Our target is a flavin reductase from a Deltaproteobacteria bacterium, possibly one domain of the full protein. The site is a surface of strands and adjoining loops, and against it sits a 64-residue helical minibinder.

The target sequence: MPVDAESFKQALASWVSGVTIITSRHADHVHGMTVSAFSSVSLSPPLVMVCLDKVSNTLKLVEAAKVFSVNVLAQGQEELSQRFASKEHEDVRFEGLNCEQGTNGCPHIPGAVSTMDCRVLDALDAGDHVIYIGEVHAAKFTDRPPLVYLRAAYRTLT

The starting binder: MPRLEELSPEARRGVLRMRRVQPKLKELAKKNGLTVGEAVMIFMQLTKAYGPTEEFYEAFLNLS

Structure prediction before any mutation:
């Protein structure tokens, strides 16, 4: 399947992105960060990948605990998306949130469209990021419309 | 991390496939003047557009 550079560029320019928060827990420590670099690797078995910045505290917990949860954000959760992306308030990201624990101990972001509790199967070097391959062991899902990101802006699906 | 032998045959195939994808991502990043992270983002978007099928992965691995 040869893809020329212009077709590749055009495909990327039209792409609409969902927004996730990746969470993890190791012992008494929890962390999470906003991630758009999330994709399915396989539907059967259910494998996903997430790409995490090597300098992030969330990566450090995922590396130590070998578990993470994917929280697909819902329309109306733009503040949470911004909160978990901001370095200025990293130490208070979970403040005021009543998170349930996933089957793997990772916090679930309340109100998310869906959650996927994952076990890390592999970690692949990607320069200044790491690609974690996760096997989904439990998932929850709602009818809520997802939070959408396009051309550096949050969008409403109508 | 589990050893490959501890995985189901299907999960093992998926992990091994991604281990083949990784060096291809590094190769394509270098050839196109991209960081590896940028190549990963492009790969993820292609996977979403075409689906994570065997046909897609084989075509991706054969890019030059």
């Amino acid at each position: 399947m040869p893809v020329d550079a212009e077709s590749f560029k055009q495909a990327l320019a039209s792409w609409v992105s969902g927004v996730t928060i990746i969470t993890s827990r190791h012992a008494d420590h929890v962390h999470g960060m906003t991630v758009s670099a999330f994709s399915s690797v396989s539907l059967s078995p259910p494998l996903v990948m997430v790409c995490l910045d090597k300098v992030s505290n969330t990566l450090k917990l995922v590396e130590a605990a070998k578990v993470f949860s994917v929280n697909v954000l819902a329309q109306g959760q733009e503040e949470l998306s911004q909160r978990f992306a901001s370095k200025e308030h990293e130490d208070v990201r979970f403040e005021g949130l009543n998170c349930e624990q996933g089957t793997n101990g990772c916090p679930h972001i309340p109100g998310a469209v869906s959650t996927m509790d994952c076990r890390v199967l592999d970690a692949l070097d990607a320069g200044d990021h790491v690609i974690y391959i996760g096997e989904v062991h439990a998932a929850k899902f709602t009818d809520r419309p997802p939070l959408v990101y396009l051309r550096a802006a949050y969008r409403t699906l109508t | 991390m589990p050893r490959l032998e501890e995985l189901s045959p299907e999960a093992r195939r998926g992990v091994l496939r991604m281990r083949r994808v990784q060096p291809k991502l590094k190769e394509l990043a270098k050839k196109n003047g991209l960081t590896v992270g940028e190549a990963v983002m492009i790969f993820m978007q292609l996977t979403k557009a075409y689906g994570p099928t065997e046909e897609f992965y084989e075509a991706f691995l054969n890019l030059s």

All the structures and binding effects here are computed, and none is measured. Each round changes binder residues in the best design so far, which we call the baseline.

We begin with E10->I + Q22->W + F43->Y. E10 rests on target P45, Q22 meets target L124 and hydrogen bonds to the D125 backbone, and F43 lies against target M49. Under these changes, predicted binding is far worse. The binder has no reliable placement, and we cannot single out a cause.

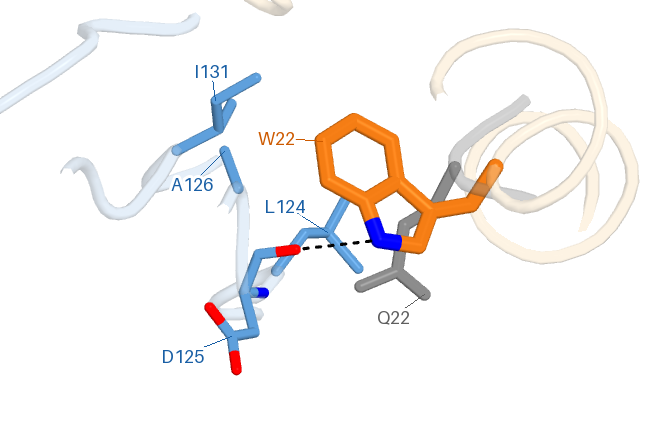
Q22->W beside target L124, D125, A126 and I131, with the old side chain gray, the new one orange and the target blue. Here and below, any dashes link polar atoms that lie close in one sampled model; the description keeps to bonds found in a majority of the models.

Next is E10->R alone, again at the contact with target P45. Binding is expected to fall far below the baseline, and again the model cannot settle on a placement. The charge reversal may matter, but a contact with uncharged proline does not explain why.

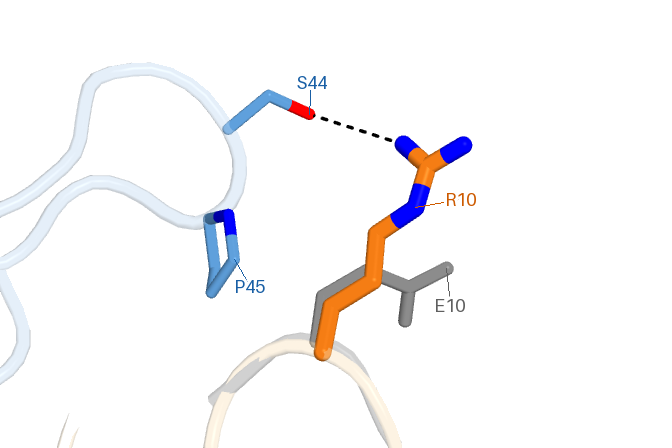
E10->R near target S44 and P45.

Now take K48->Q. The lysine touches target W15 and S39 and hydrogen bonds to the backbone of target F38. In this model, the change appears to leave the binder better at binding, so it enters the baseline. Glutamine keeps only the W15 contact. Perhaps a neutral side chain costs less to shield from water here, which could outweigh a lost hydrogen bond.

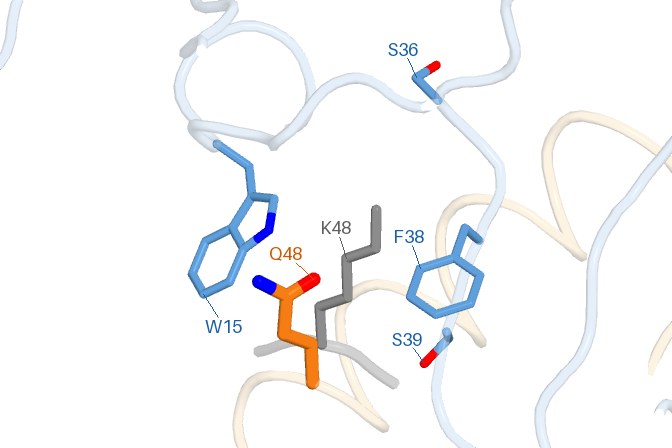
K48->Q with target W15, S36, F38 and S39.

With G37->F, we replace a glycine that just grazes target A126. When it is introduced, the modelled complex is tighter, and we carry it forward. The ring reaches target A37, C51 and H129, while binder M44 loses touch with target V50. Phenylalanine probably fills space that glycine left empty, burying nonpolar surface.

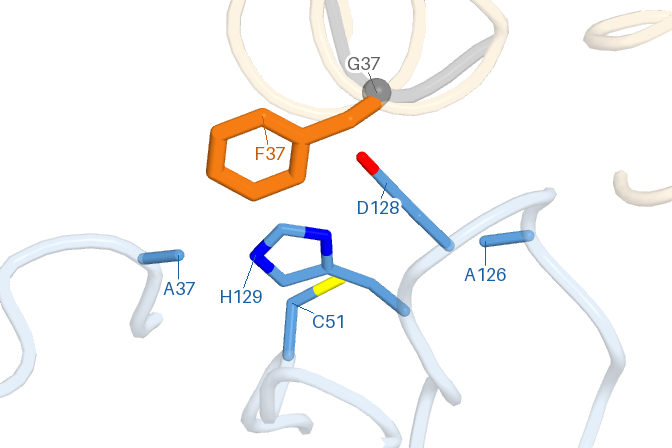
G37->F among target A37, C51, A126, D128 and H129.

The next round is M1->D + P2->V + V15->R + Q45->M. M1 lies along target V120 through A123, P2 touches target L121, V15 touches target L121 and D122, and Q45 meets target W15. This variant is predicted to underperform the baseline by a wide margin. D1 loses its hold and V2 shifts to target R119. R15 gains a hydrogen bond to the target L121 backbone and a salt bridge to D122, and M45 touches target L12 and W15. Those gains may not repay the disrupted nonpolar packing, though no change is isolated.

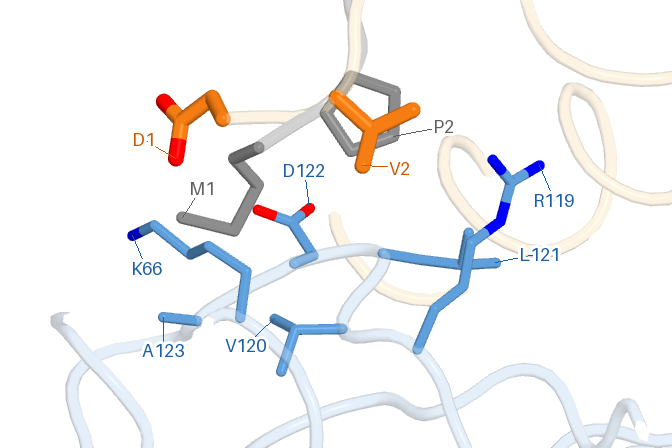
M1->D + P2->V beside target K66 and R119 through A123.

Consider E38->V + M41->I + F43->H. These residues contact target K9, through a salt bridge, target A37 and target M49, respectively. Computed binding is much worse, with no dependable binding geometry. The set removes a charge pair and makes a nonpolar contact more polar, and either could contribute.

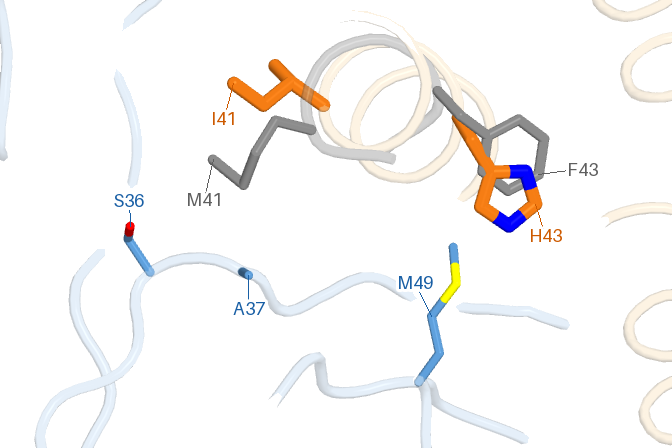
M41->I + F43->H, overlaid on the earlier design's pose, near target S36, A37 and M49.

We turn to R17->E + I42->T + F43->V + Q45->Y. R17 brushes target V41, I42 touches target F8 and L12, F43 covers target M49, and Q45 meets target W15. Binding is expected to decrease sharply, and the binder's position becomes uncertain. Position 43 has figured in each of the combinations that lost their placement, but always in company.

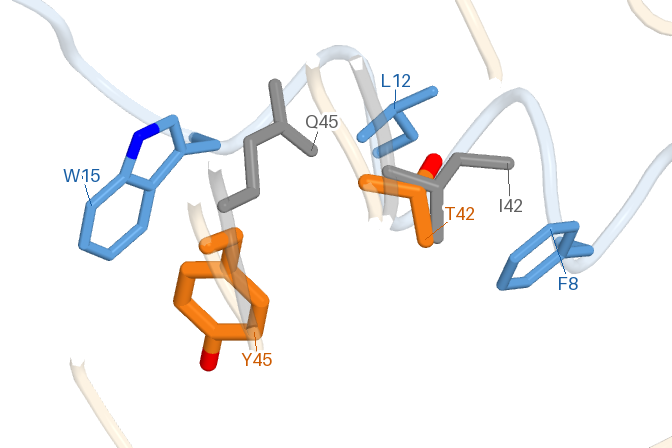
Q45->Y + I42->T near target F8, L12 and W15.

F43->R changes that residue, the partner of target M49, on its own. The binder appears far worse at binding in the model. Arginine only skims M49. The likely lesson is that methionine's flexible, greasy side chain is well served by a phenyl ring and poorly by a charged group.

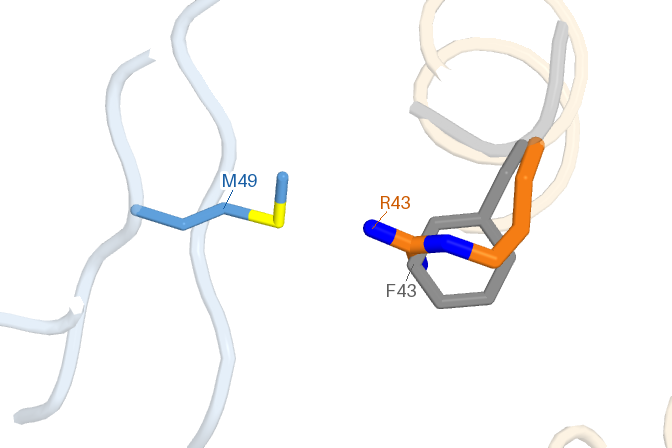
F43->R beside target M49.

Next comes Q22->E + M41->E + T47->V. Q22 contacts target L124 and the D125 backbone, M41 touches target A37, and T47 lightly meets target S39, S40 and M49. The predicted complex is tighter, and all three join the baseline. E22 keeps the backbone hydrogen bond and adds packing against target D125, despite their like charges. E41 has no lasting contact, and V47 grazes the two serines. Binder K26, already paired with target D125, may soften the repulsion, but we cannot assign the credit.

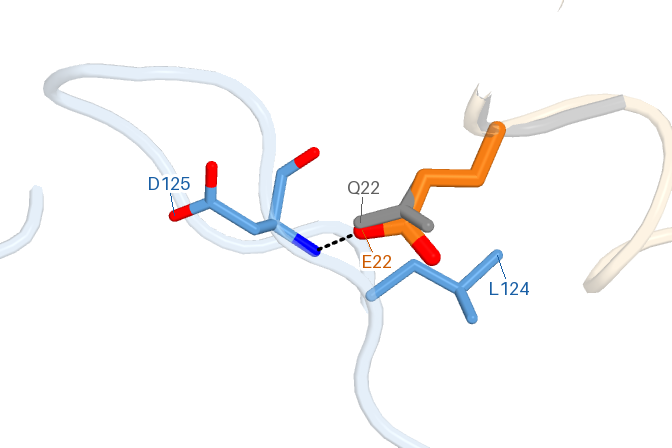
Q22->E beside target L124 and D125.

Y50->E alters a residue with no consistent target contact. This variant roughly matches the baseline in predicted binding and is not adopted. Glutamate makes no contact either, as we might expect away from the interface.

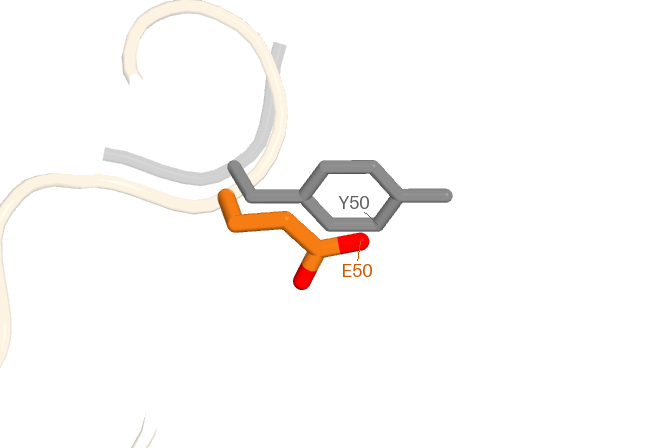
Y50->E, with no target residue close enough to draw.

V40->A trims a side chain that sits against target C51 and I131. Modelled binding is essentially unaffected, and valine stays. Alanine hardly reaches either partner, but binder M44 picks up target C51, binder M1 picks up target K66, and binder F37 forms a backbone hydrogen bond with target A126. These adjustments may make up for the smaller side chain.

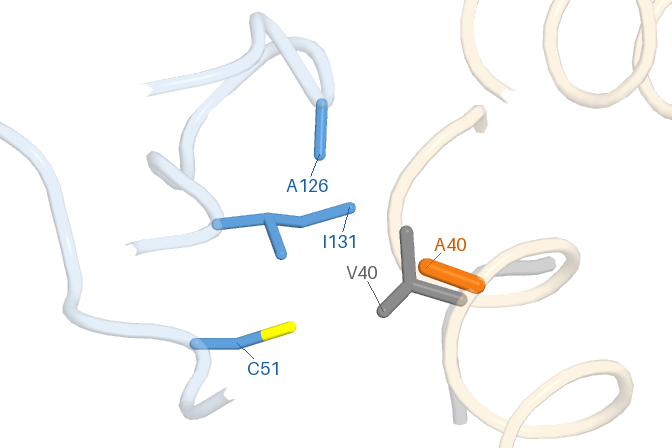
V40->A near target C51, A126 and I131.

E38->Q neutralizes the residue that forms a salt bridge with target K9. Binding is expected to stay about level, so the baseline stands. Glutamine lets go of K9, suggesting that this bridge contributes little.

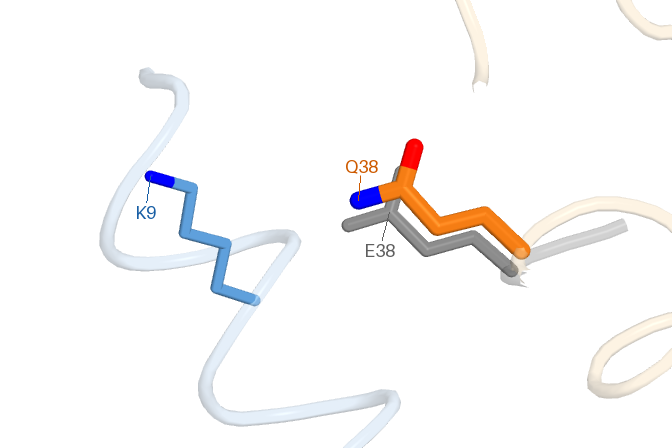
E38->Q near target K9.

Now V15->T, where valine nestles against target L121 and D122. In this model, the binder appears worse at binding. Threonine keeps D122 but loses L121. The two side chains have nearly the same shape, so swapping a methyl for a hydroxyl probably spoils a hydrophobic contact with the leucine. The earlier arginine variant fits that reading.

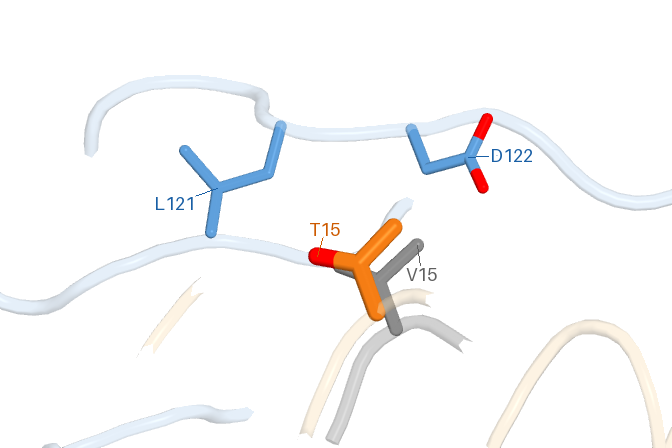
V15->T beside target L121 and D122.

E22->Q + F37->G + V47->T restores three starting residues. E22 meets target L124 and D125, F37 meets target A37, C51 and H129, and V47 brushes target S39 and S40. The computed complex is much weaker. Q22 keeps its hydrogen bond, T47 touches target M49, and binder Q48 gains a hydrogen bond to the target F38 backbone, but G37 gives up the ring's contacts. Given the earlier gain from phenylalanine alone, its removal is the leading suspect.

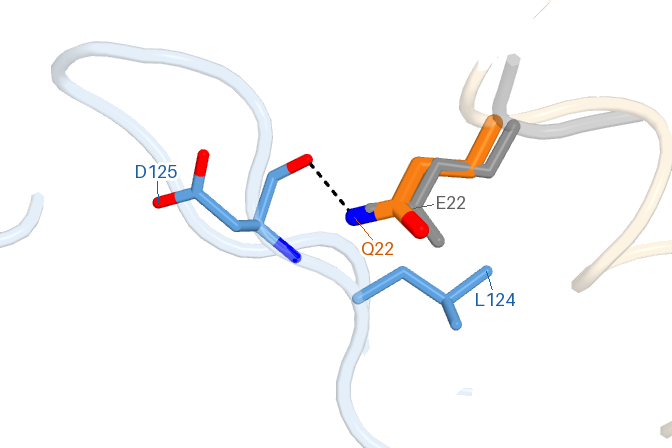
E22->Q beside target L124 and D125.

Then we have L34->K + V40->A + F43->Y + Y57->E. L34 grazes target A5 and K9, V40 touches target C51 and I131, F43 touches target M49, and Y57 hydrogen bonds to the target V41 backbone. This variant is predicted to underperform the baseline. Y43 still reaches M49 and A40 makes only light contact, while K34 and E57 hold nothing. Since alanine was tolerated alone, the lost hydrogen bond or the new hydroxyl at 43 seems a likelier cause, though K34 may contribute.

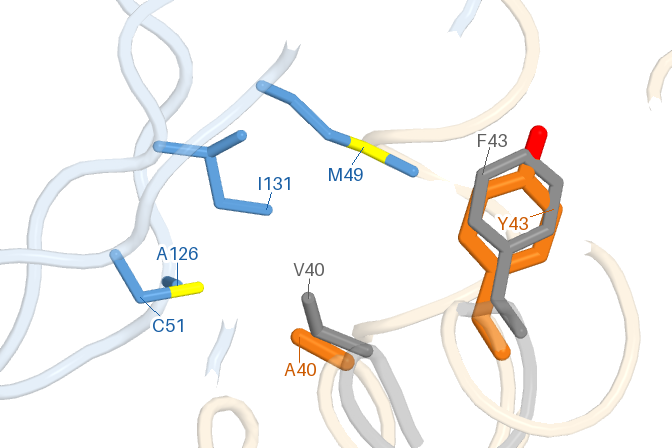
V40->A + F43->Y near target M49, C51, A126 and I131.

Take A11->V + L46->E + A49->K + A59->K. A11 lightly touches target P45, L47, L121 and E135, A49 brushes target W15, and the others have no regular partner. Predicted binding is better, and all four are kept. V11 settles against target P45, while the new charged residues make no steady contact. Binder E38 and I42 lose their links to target K9 and L12. Firmer packing on the proline is plausible, though the charges could help indirectly.

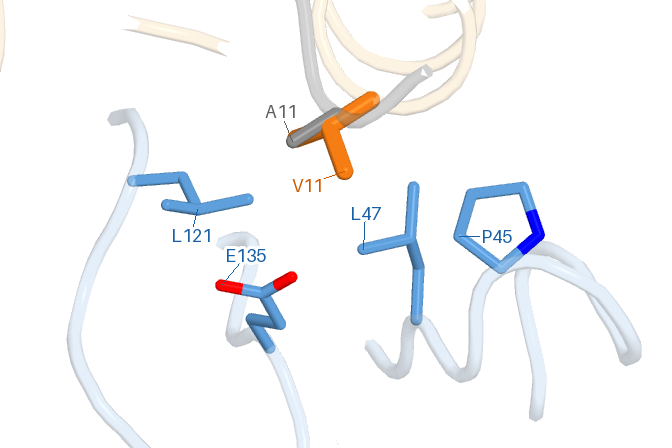
A11->V among target P45, L47, L121 and E135.

P52->W replaces a loop proline lying across target V41, S42 and L43. Binding is expected to decrease steeply. Tryptophan touches V41 and hydrogen bonds to its backbone, but loses S42 and L43, and binder Y57 loses its own bond to V41. The compact, rigid proline probably shapes this loop in a way that tryptophan cannot.

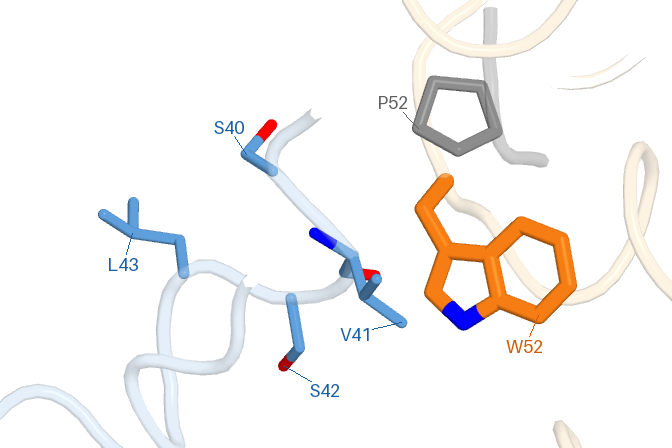
P52->W beside target S40 through L43.

I42->D changes a residue that by now has no persistent contact. The binder appears no better or worse at binding in the model, and isoleucine stays. Aspartate also finds no partner, which probably explains why such different chemistry is tolerated.

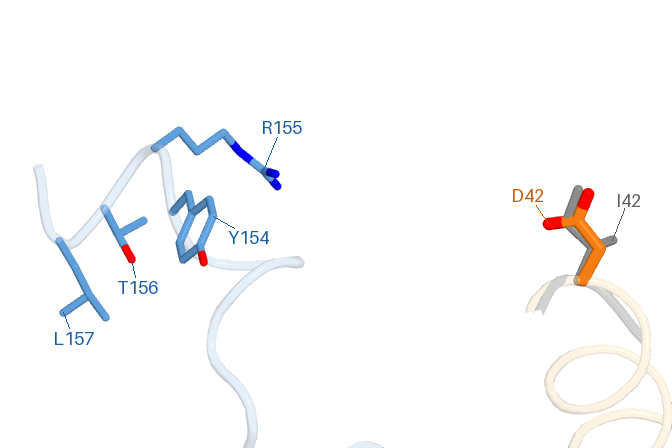
I42->D with target Y154, R155, T156 and L157.

Now consider V11->A + E22->Q + V36->H + E46->L. V11 touches target P45, E22 touches target L124 and D125, V36 touches target A126, and E46 has no partner. The modelled complex is weaker, so the baseline holds. A11 returns to glancing contacts, Q22 keeps its hydrogen bond, H36 still meets A126, and L46 stays unengaged. Binder K26 also loses its salt bridge to target D125. Loosening at both P45 and D125 may account for the decline.

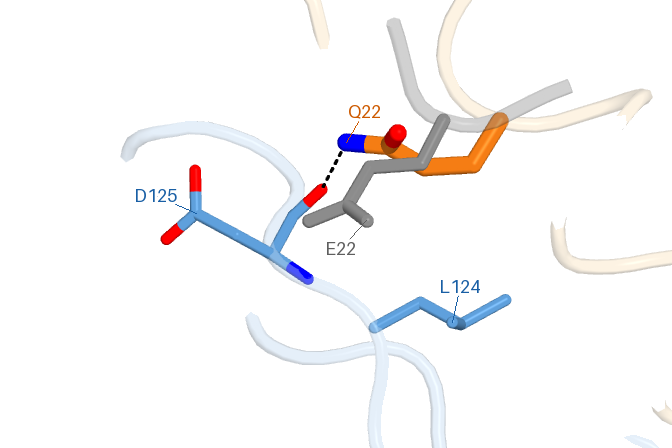
E22->Q next to target L124 and D125.

The best design therefore carries A11->V + Q22->E + G37->F + M41->E + L46->E + T47->V + K48->Q + A49->K + A59->K. It is predicted to bind far better than the start, with a confidently modelled interface.

Its sequence: MPRLEELSPEVRRGVLRMRRVEPKLKELAKKNGLTVFEAVEIFMQEVQKYGPTEEFYEKFLNLS

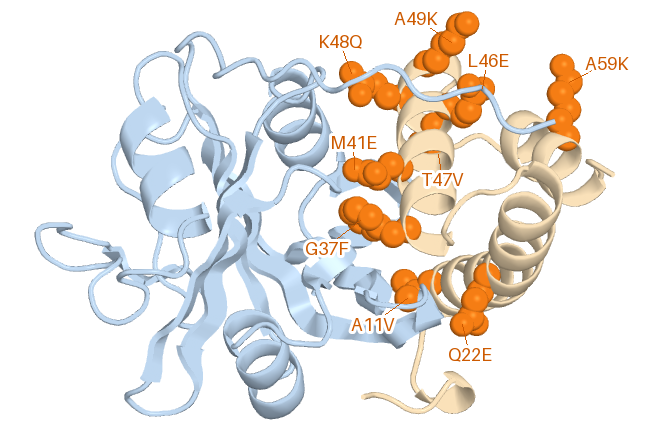
The final complex, with the target pale blue, the binder pale orange and side chains that differ from the start as orange spheres.

So what does this target want? The predictions favor well-fitted nonpolar contacts: binder F37 against target A37, C51 and H129, binder F43 on target M49, binder V15 on target L121, and binder P52 across target V41 through L43. They also favor glutamine over lysine at binder position 48, and glutamate over arginine at 10.

Binder V11 and E22 have support only from combinations. Binder M1, M18 and M44 add packing, K26 and R19 pair with target D125 and D122, and Y57 bonds to the target V41 backbone, though none was tested alone. Binder positions 38, 40, 42 and 50 tolerate the single substitutions tried.

The predictions argue against a positive charge at binder positions 10 or 43, polarity at 15, a bulky replacement for P52, and emptying the space that F37 fills. On this surface, a new hydrogen bond or salt bridge is not expected to make up for lost nonpolar packing.